What makes a small protein a better partner for a PadR family regulator

The target is a PadR family transcriptional regulator from the PVC group of bacteria.
Target sequence: MAKTDLLQGTLDMLILKSLQLEPMHGFGISVRIRQISSEVLRVEQGSLYPALYRLEEQGWITSDWGISENNRKAKFYEITKLGRKQLERETANWARLSLAINTVLGAKLEDLG
Starting binder sequence: EIIFSFKELMSLLYNMMNNLGEAFEGVKSKKEKEKLKEEFKSKLKDMRKMAPHLPEKEKKKLEDFMDEFEFDFLDALDSMEDDDD

Here is the predicted structure of the unmutated complex.
Amino acid sequence: MAKTDLLQGTLDMLILKSLQLEPMHGFGISVRIRQISSEVLRVEQGSLYPALYRLEEQGWITSDWGISENNRKAKFYEITKLGRKQLERETANWARLSLAINTVLGAKLEDLG
Amino acid sequence: EIIFSFKELMSLLYNMMNNLGEAFEGVKSKKEKEKLKEEFKSKLKDMRKMAPHLPEKEKKKLEDFMDEFEFDFLDALDSMEDDDD
Repeated sequence: MAKTDLLQGTLDMLILKSLQLEPMHGFGISVRIRQISSEVLRVEQGSLYPALYRLEEQGWITSDWGISENNRKAKFYEITKLGRKQLERETANWARLSLAINTVLGAKLEDLG
Repeated sequence: EIIFSFKELMSLLYNMMNNLGEAFEGVKSKKEKEKLKEEFKSKLKDMRKMAPHLPEKEKKKLEDFMDEFEFDFLDALDSMEDDDD
């Protein structure tokens, strides 16, 4: 089966939101997004890890090596203060974009006026 | 003798991550878990053999990604409930 398509440009805010709830290692972030969305959103690992690197370069998340509950080395990510501000901006932008898109999708020929 | 660019190796790594992530979602038994773990280790070993010719900075970046994913994937597998049957 083809993977669930994420709308382009939404991954970063989903990661930031997941980490706002609780710090987590990379694979756990993808699981959390899937669970919260009731299995609708699926994040590919090959998209997730590059996004984590990019978000850390921006200073929106930080990482540190720690020990998982299975006594295994794991890299845990945590949202920063700047990341929380970025999440607020991304959320507001999504609200405007989704409203605009729905307006276009609801347009009728008479609206071209 | 096979020479891959950094971009090609990163692309192969991302594709491997995607394939293993899909396989992970299908795991339901301890036997399937151990098979996937062994397949993963084998694929990762092969990937590490493709990196030695890279400039040191790029080689380190590729190895860091592989290490992070390896630990995460193995931890996720260990956290799974499975059926010993």
Every structure and every binding outcome described here is a computer prediction made from modelled complexes, and none has been measured.

Could you say whether, after D72R in the middle of the binder's helix 3, the binder attaches to the target better than before? No, it is predicted to attach far less well. In the starting design, the binder's D72 hydrogen-bonds to the backbone of the target's G26 and F27 and to the target's Y49, and it also rests against F27. With R72, the model can't settle on a trustworthy placement, so there are no new contacts to read. Arginine is much longer than aspartate and carries the opposite charge, and either change may be what this spot refuses. The starting design remains the current lead.

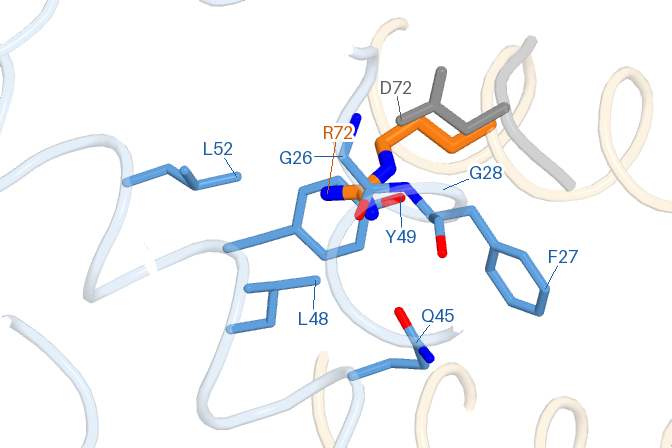
The binder's D72R swap, laid onto the earlier design's pose, with the old side chain gray, the new one orange and target residues including G26, F27 and Y49 blue. The close-ups each come from a single predicted structure, whose polar contacts are dashed; the text counts only contacts that most of the models share.

Would F24Y, D72M and D78E together be a gain or a loss for binding to the target? A loss, and a large one by prediction. In the lead, the binder's F24 on helix 1 lies against the target's F27, D72 makes the hydrogen bonds just described, and D78, near the end of helix 3, forms a salt bridge with the target's R72. The new complex has no reliable modelled pose. Methionine can't replace the hydrogen bonds of D72's side chain, which may contribute, but the three swaps arrive together and none can be singled out. The lead stays.

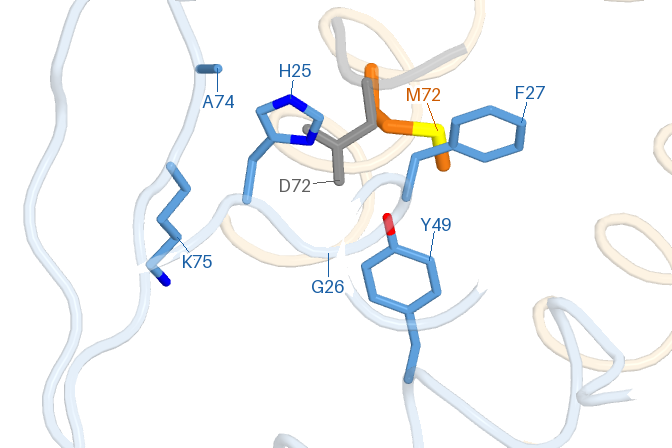
The binder's D72M swap beside the target's G26, F27 and Y49.

Is the combination of K49E, F71G and S79N an upgrade over the current lead for binding? No, it's a sideways move, with predicted binding about the same. The binder's K49, on helix 2, has no lasting contact with the target, and neither does E49. On helix 3, F71 covers the target's W65 and K73, while G71 only grazes R72 and K73. N79 keeps the hydrogen bond that S79 makes to the target's N70. The binder's D75 also gains a salt bridge with the target's R72, which might offset the lost aromatic surface. The lead is unchanged.

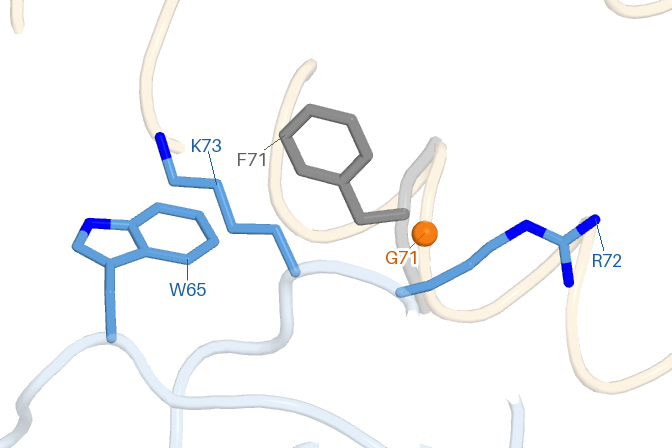
The binder's F71G swap near the target's W65, R72 and K73.

Are K61Y, F71V and D72W, all on helix 3, likely to hurt the interaction with the target? Yes, the prediction is far weaker binding. Before the change, the binder's K61 leans on the target's Y53, F71 covers W65 and K73, and D72 bonds around G26, F27 and Y49. Afterwards the model offers no dependable arrangement. Tryptophan is far bulkier than aspartate, so crowding at position 72 is a fair suspicion, though this design doesn't separate it from the other two swaps. The lead holds.

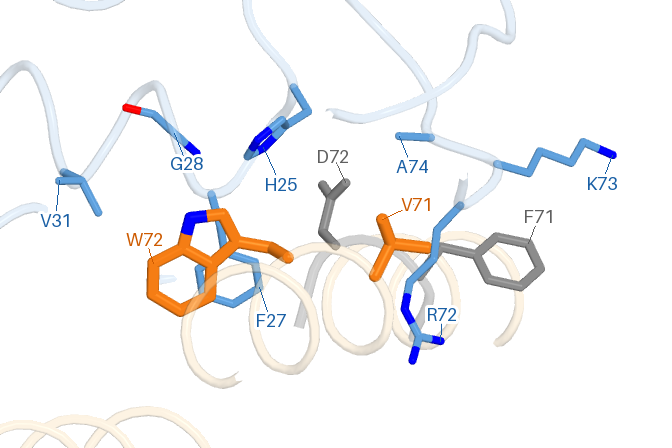
The binder's D72W and F71V swaps, with target residues including F27, V31, R72 and K73.

Does the binder attach to the target better than before after D72S? Yes, it is predicted to attach far better, and S72 is carried forward. The binder's S72 keeps a hydrogen bond to the backbone of the target's F27 and adds both a hydrogen bond and close packing with H25, giving up the bonds to G26 and Y49. Elsewhere, the binder's F24 reaches the target's V31, E25 settles against R34 and F69 meets F27. Some contacts go: M17 with G46, N18's hydrogen bond to E44, and K61 with Y53. Serine is smaller than aspartate and uncharged yet still polar, which probably suits this tight spot.

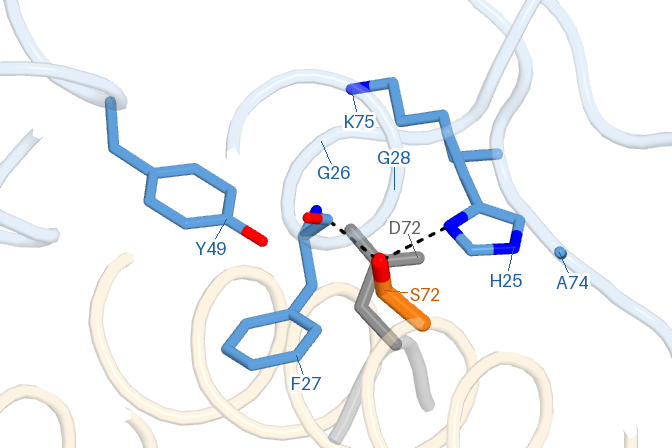
The binder's D72S swap beside the target's H25, F27 and Y49.

With S72 in place, would F71M be a gain or a loss for binding to the target? Neither one; predicted binding is about the same. Position 71 is on helix 3, where the binder's F71 lies across the target's W65 and K73. M71 touches the same pair. Both side chains are large and greasy, so one seems able to stand in for the other. The lead keeps F71.

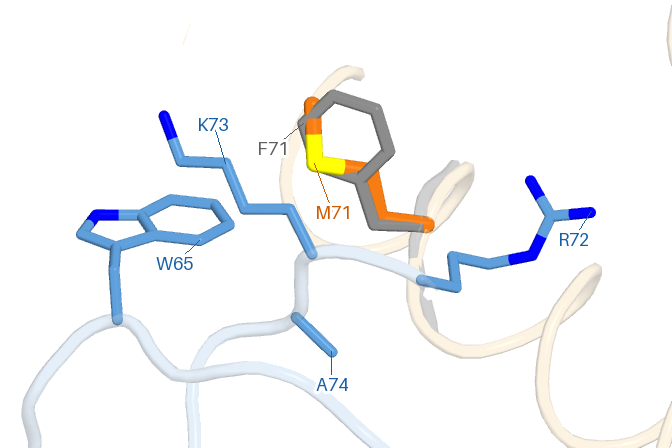
The binder's F71M swap near the target's W65 and K73.

Is F69Y an upgrade over the current lead for binding? No, it's another sideways move in the predictions. The binder's F69, also on helix 3, sits against the target's F27 and Y49, and Y69 does the same. The aromatic ring is retained, and the added hydroxyl brings no new contact in the model, which fits the flat result. F69 stays in the lead.

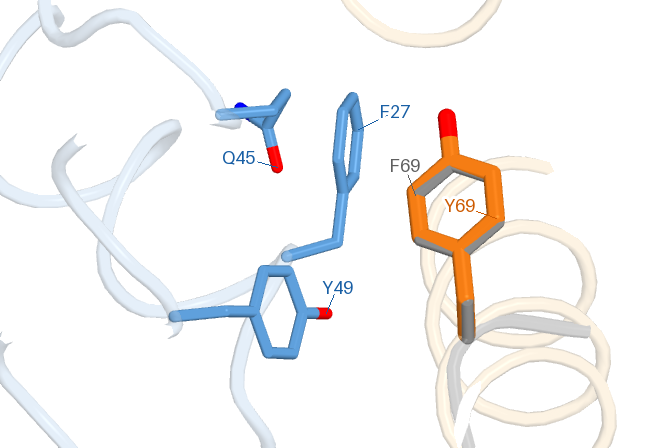
The binder's F69Y swap beside the target's F27, Q45 and Y49.

Is E22D likely to hurt the interaction with the target? No, the predicted interaction stays about the same. E22 is on the binder's helix 1, but it makes no lasting contact with the target, and D22 makes none either. The charge is the same and the side chain only slightly shorter, so little reason for a change is visible. The lead carries on with E22.

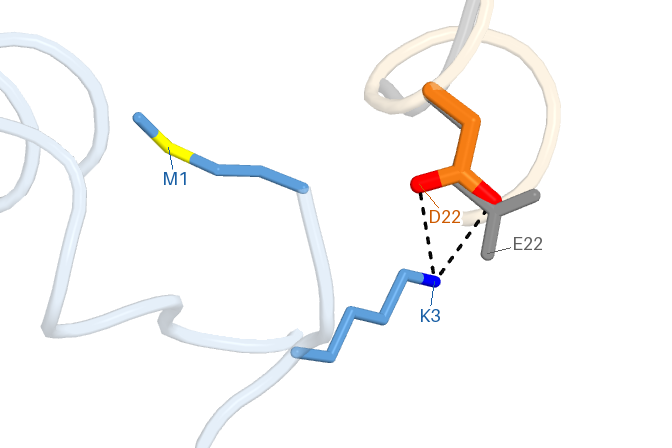
The binder's E22D swap, with the target's M1 and K3 as the nearest residues drawn.

Does the binder attach better after S72T, which returns to the middle of helix 3? No, it is predicted to attach far less well. The binder's S72 hydrogen-bonds to the target's H25 and to the backbone of F27, and packs against H25. Threonine also has a hydroxyl, yet the model finds no pose it can trust. The main difference is one extra methyl group, so this position may have almost no room to spare. S72 remains.

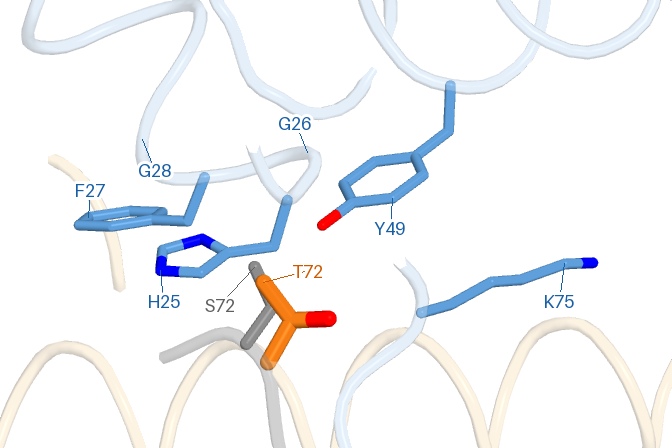
The binder's S72T swap near the target's H25, F27 and Y49.

Would N18D, E22D and F71Y together be a gain or a loss for binding to the target? Neither one, by prediction. The binder's N18, on helix 1, touches the target's E44 and hydrogen-bonds to the backbone of Q45. D18 keeps that bond and also touches Q45, but it places a negative charge close to the negative E44. D22 still meets nothing steadily, and Y71 covers W65 and K73 as F71 does. The like charges look unfavorable, but the retained contacts may make up for them. The lead is unchanged.

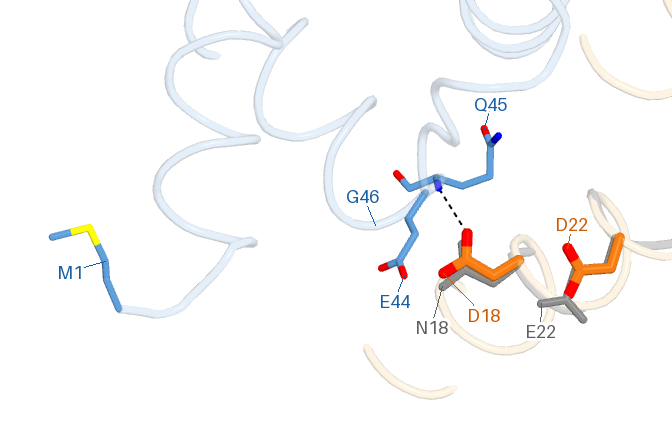
The binder's N18D and E22D swaps, with the target's E44, Q45 and G46.

Is the combination of E22K, F65M and A76T an upgrade over the current lead for binding? Yes, it's a predicted upgrade, plain in size, and all three swaps are carried forward. K22, like E22, has no lasting contact. On helix 3, the binder's F65 touches the target's Y49 and Y53, while M65 keeps only Y53. Further along the same helix, A76 meets F27, and T76 reaches V31 as well. That added contact could help, but the swaps come as a set, so the improvement can't be assigned to any one of them.

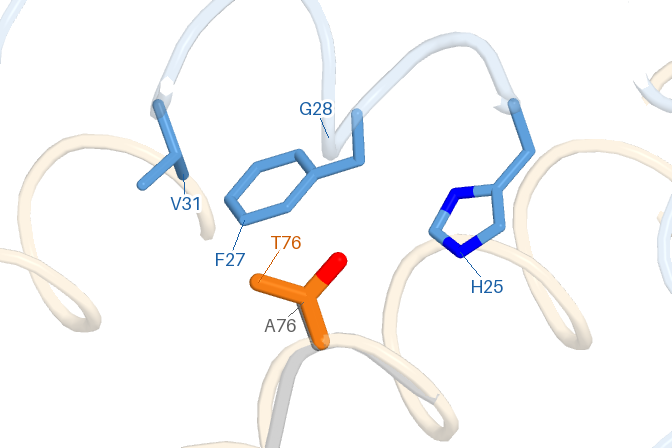
The binder's A76T swap beside the target's H25, F27 and V31.

Is T76D likely to hurt the interaction with the target? Yes, the prediction is much weaker binding. The binder's D76 keeps its touch on the target's F27, loses V31, and gains a hydrogen bond and packing with H25. The whole pose shifts: Y14 trades G46 for Y49, N18 trades E44 for G46, M17 leaves Q45, and K61 returns to Y53. New contacts clearly don't guarantee a better result. A charged group beside greasy F27 is a likely cost. T76 stays.

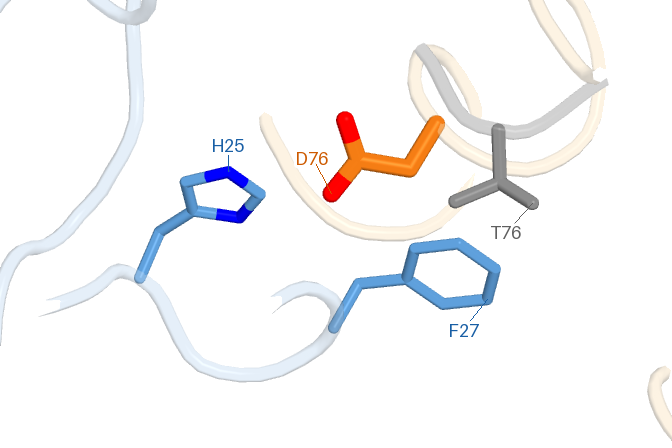
The binder's T76D swap, with the old binder laid onto the new pose and the target's H25 and F27 drawn.

Does the binder attach better after F24Y, this time made alone? No, predicted binding is about as before. The binder's F24, on helix 1, lies against the target's F27 and V31, and Y24 lies against the same two. The ring seems to be what matters here, with the extra hydroxyl tolerated. This swap also featured in an earlier heavy loss, and its mild showing here hints that the trouble lay elsewhere, though the lead has changed since. F24 is kept.

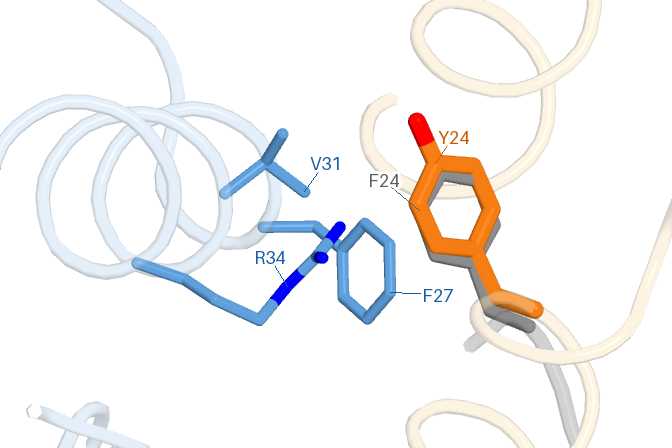
The binder's F24Y swap near the target's F27, V31 and R34.

Would T76L be a gain or a loss for binding to the target? A loss, and again a large one by prediction. This may surprise, because the binder's L76 touches the target's H25 and G28 as well as the F27 and V31 that T76 already meets. The contacts alone don't explain the drop. Leucine is bulkier than threonine, so one possibility is that it crowds a close-fitting part of the interface. The lead holds on to T76.

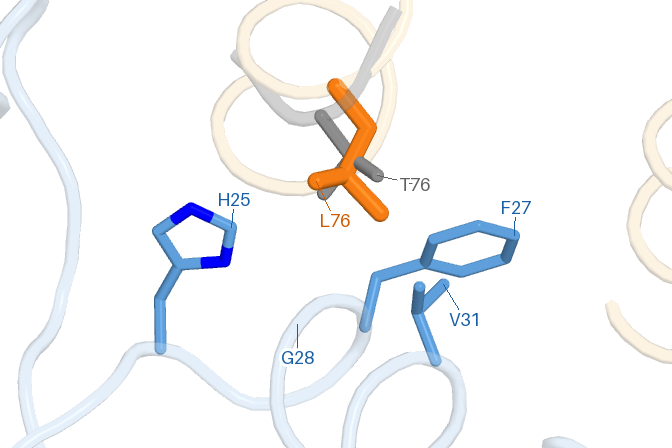
The binder's T76L swap with the target's H25, F27, G28 and V31.

Is E34K, on the binder's helix 2, an upgrade over the current lead for binding? No, it's a sideways move, with predicted binding about the same. Neither E34 nor K34 has a lasting contact with the target. Even a full reversal of charge seems to matter little when the side chain is away from the interface. E34 stays.

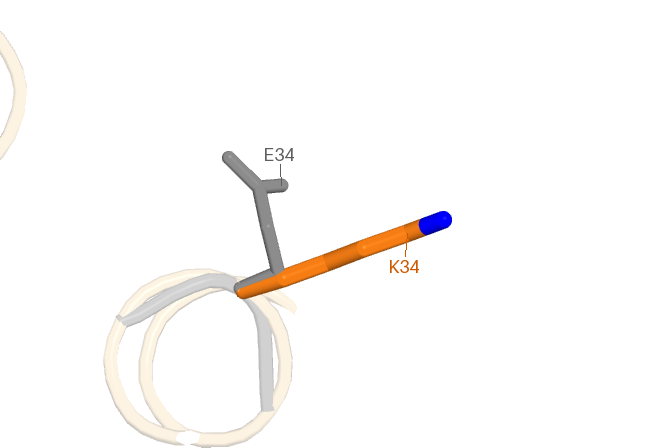
The binder's E34K swap, with no target residue close enough to be drawn.

Is G21L, on helix 1, likely to hurt the interaction with the target? Yes, the predicted harm is large. The binder's G21 just brushes the target's F27, whereas L21 lies against Q45. Y14 picks up Y49, but M65 loses Y53, E68 loses its hydrogen bond to Y53, and S72 loses its hydrogen bond to H25. Glycine has no side chain beyond a hydrogen, so the bulk of leucine may be pushing the surfaces out of their fit. G21 is retained.

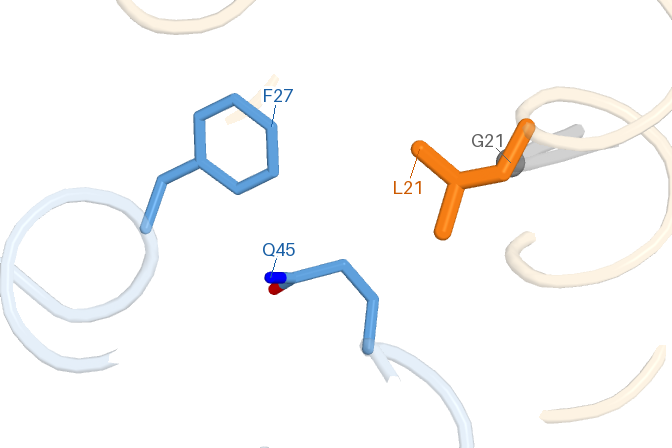
The binder's G21L swap, with the old binder laid onto the new pose and the target's F27 and Q45 drawn.

Does the binder attach better after N18D, F71G and S79D together? No, it is predicted to attach about as before. The binder's D18 again sits near the like-charged E44 of the target, touches Q45 and keeps a hydrogen bond to that residue's backbone, but loses the one to G46. G71 gives up W65 and only skims R72, K73 and A74. D79 preserves the hydrogen bond to N70, and Y14 gains Q45. The retained and added contacts may balance the losses. The lead is unchanged.

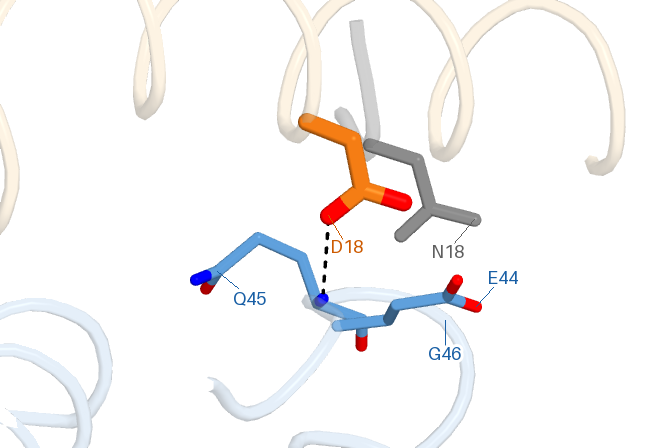
The binder's N18D swap beside the target's E44, Q45 and G46.

Would S11D, Y14T and N18D, all on helix 1, be a gain or a loss for binding to the target? A loss, plain in size, according to the predictions. Position 11 has no lasting contact before or after. The binder's Y14 rests on the target's G46 and P50, while T14 keeps only G46. D18 holds its backbone hydrogen bonds to Q45 and G46 despite the nearby E44, and M65 trades Y53 for Y49. Losing the broad tyrosine ring is a plausible cause, but the swaps aren't separated. The lead stands.

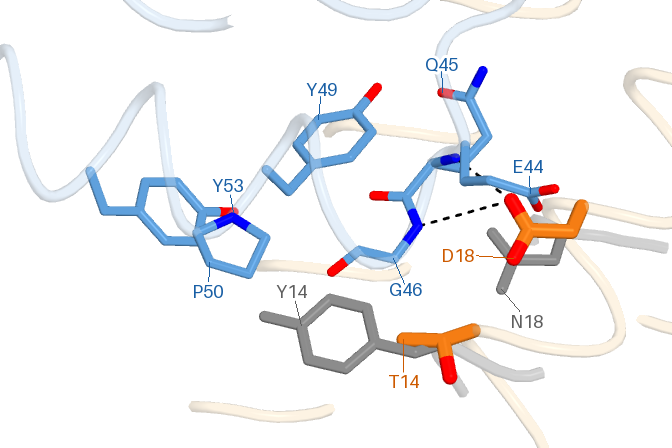
The binder's Y14T and N18D swaps, with the target's E44, G46, P50 and Y53.

The best design overall is therefore the one carrying D72S, E22K, F65M and A76T, and it is predicted to bind far better than the starting design.
Final binder sequence: EIIFSFKELMSLLYNMMNNLGKAFEGVKSKKEKEKLKEEFKSKLKDMRKMAPHLPEKEKKKLEDMMDEFEFSFLDTLDSMEDDDD

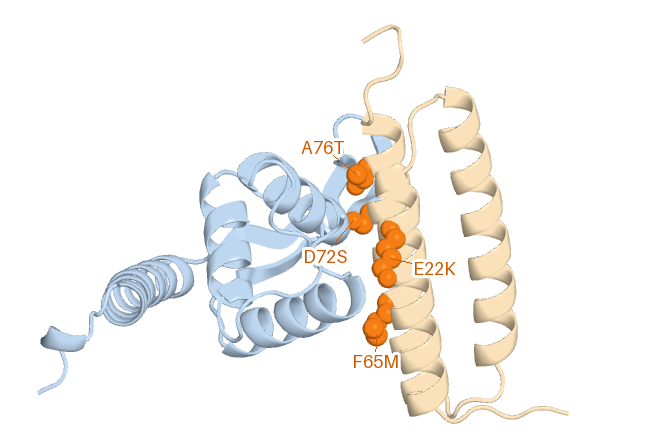
The whole final complex, with the target pale blue, the binder pale orange, and the side chains that differ from the start shown as orange spheres.

What, then, does this target want from a binder? The predictions favor a small, polar, uncharged side chain at binder position 72, facing the target's H25 and F27. Serine does well there, even threonine does badly, and arginine fails outright; methionine and tryptophan appear only in failing combinations. Nearby, position 76 favors something modest in size against F27 and V31. Alanine and threonine are both workable, while aspartate and leucine are costly. Position 21 is best left as glycine, at least in preference to leucine.

Around these close-fitting spots, the predictions favor aromatic rings at 24 and 69, where phenylalanine and tyrosine perform alike against F27 and its neighbors. Position 71 is more forgiving: phenylalanine and methionine are equivalent, and tyrosine and even glycine pass within neutral combinations. Keeping tyrosine at 14, over G46 and P50, looks prudent, though its replacement was never tested alone. At 18, asparagine avoids a like charge beside E44, but aspartate is tolerated in some combinations. Toward the end of helix 3, the acidic D75 and D78 suit the target's positive R72, and a polar residue at 79 can hold N70. Positions without lasting contact, such as 22 and 34, seem to offer little to gain or lose. Above all, avoid adding bulk or charge where the fit is already close, and don't assume that more contacts mean stronger predicted binding.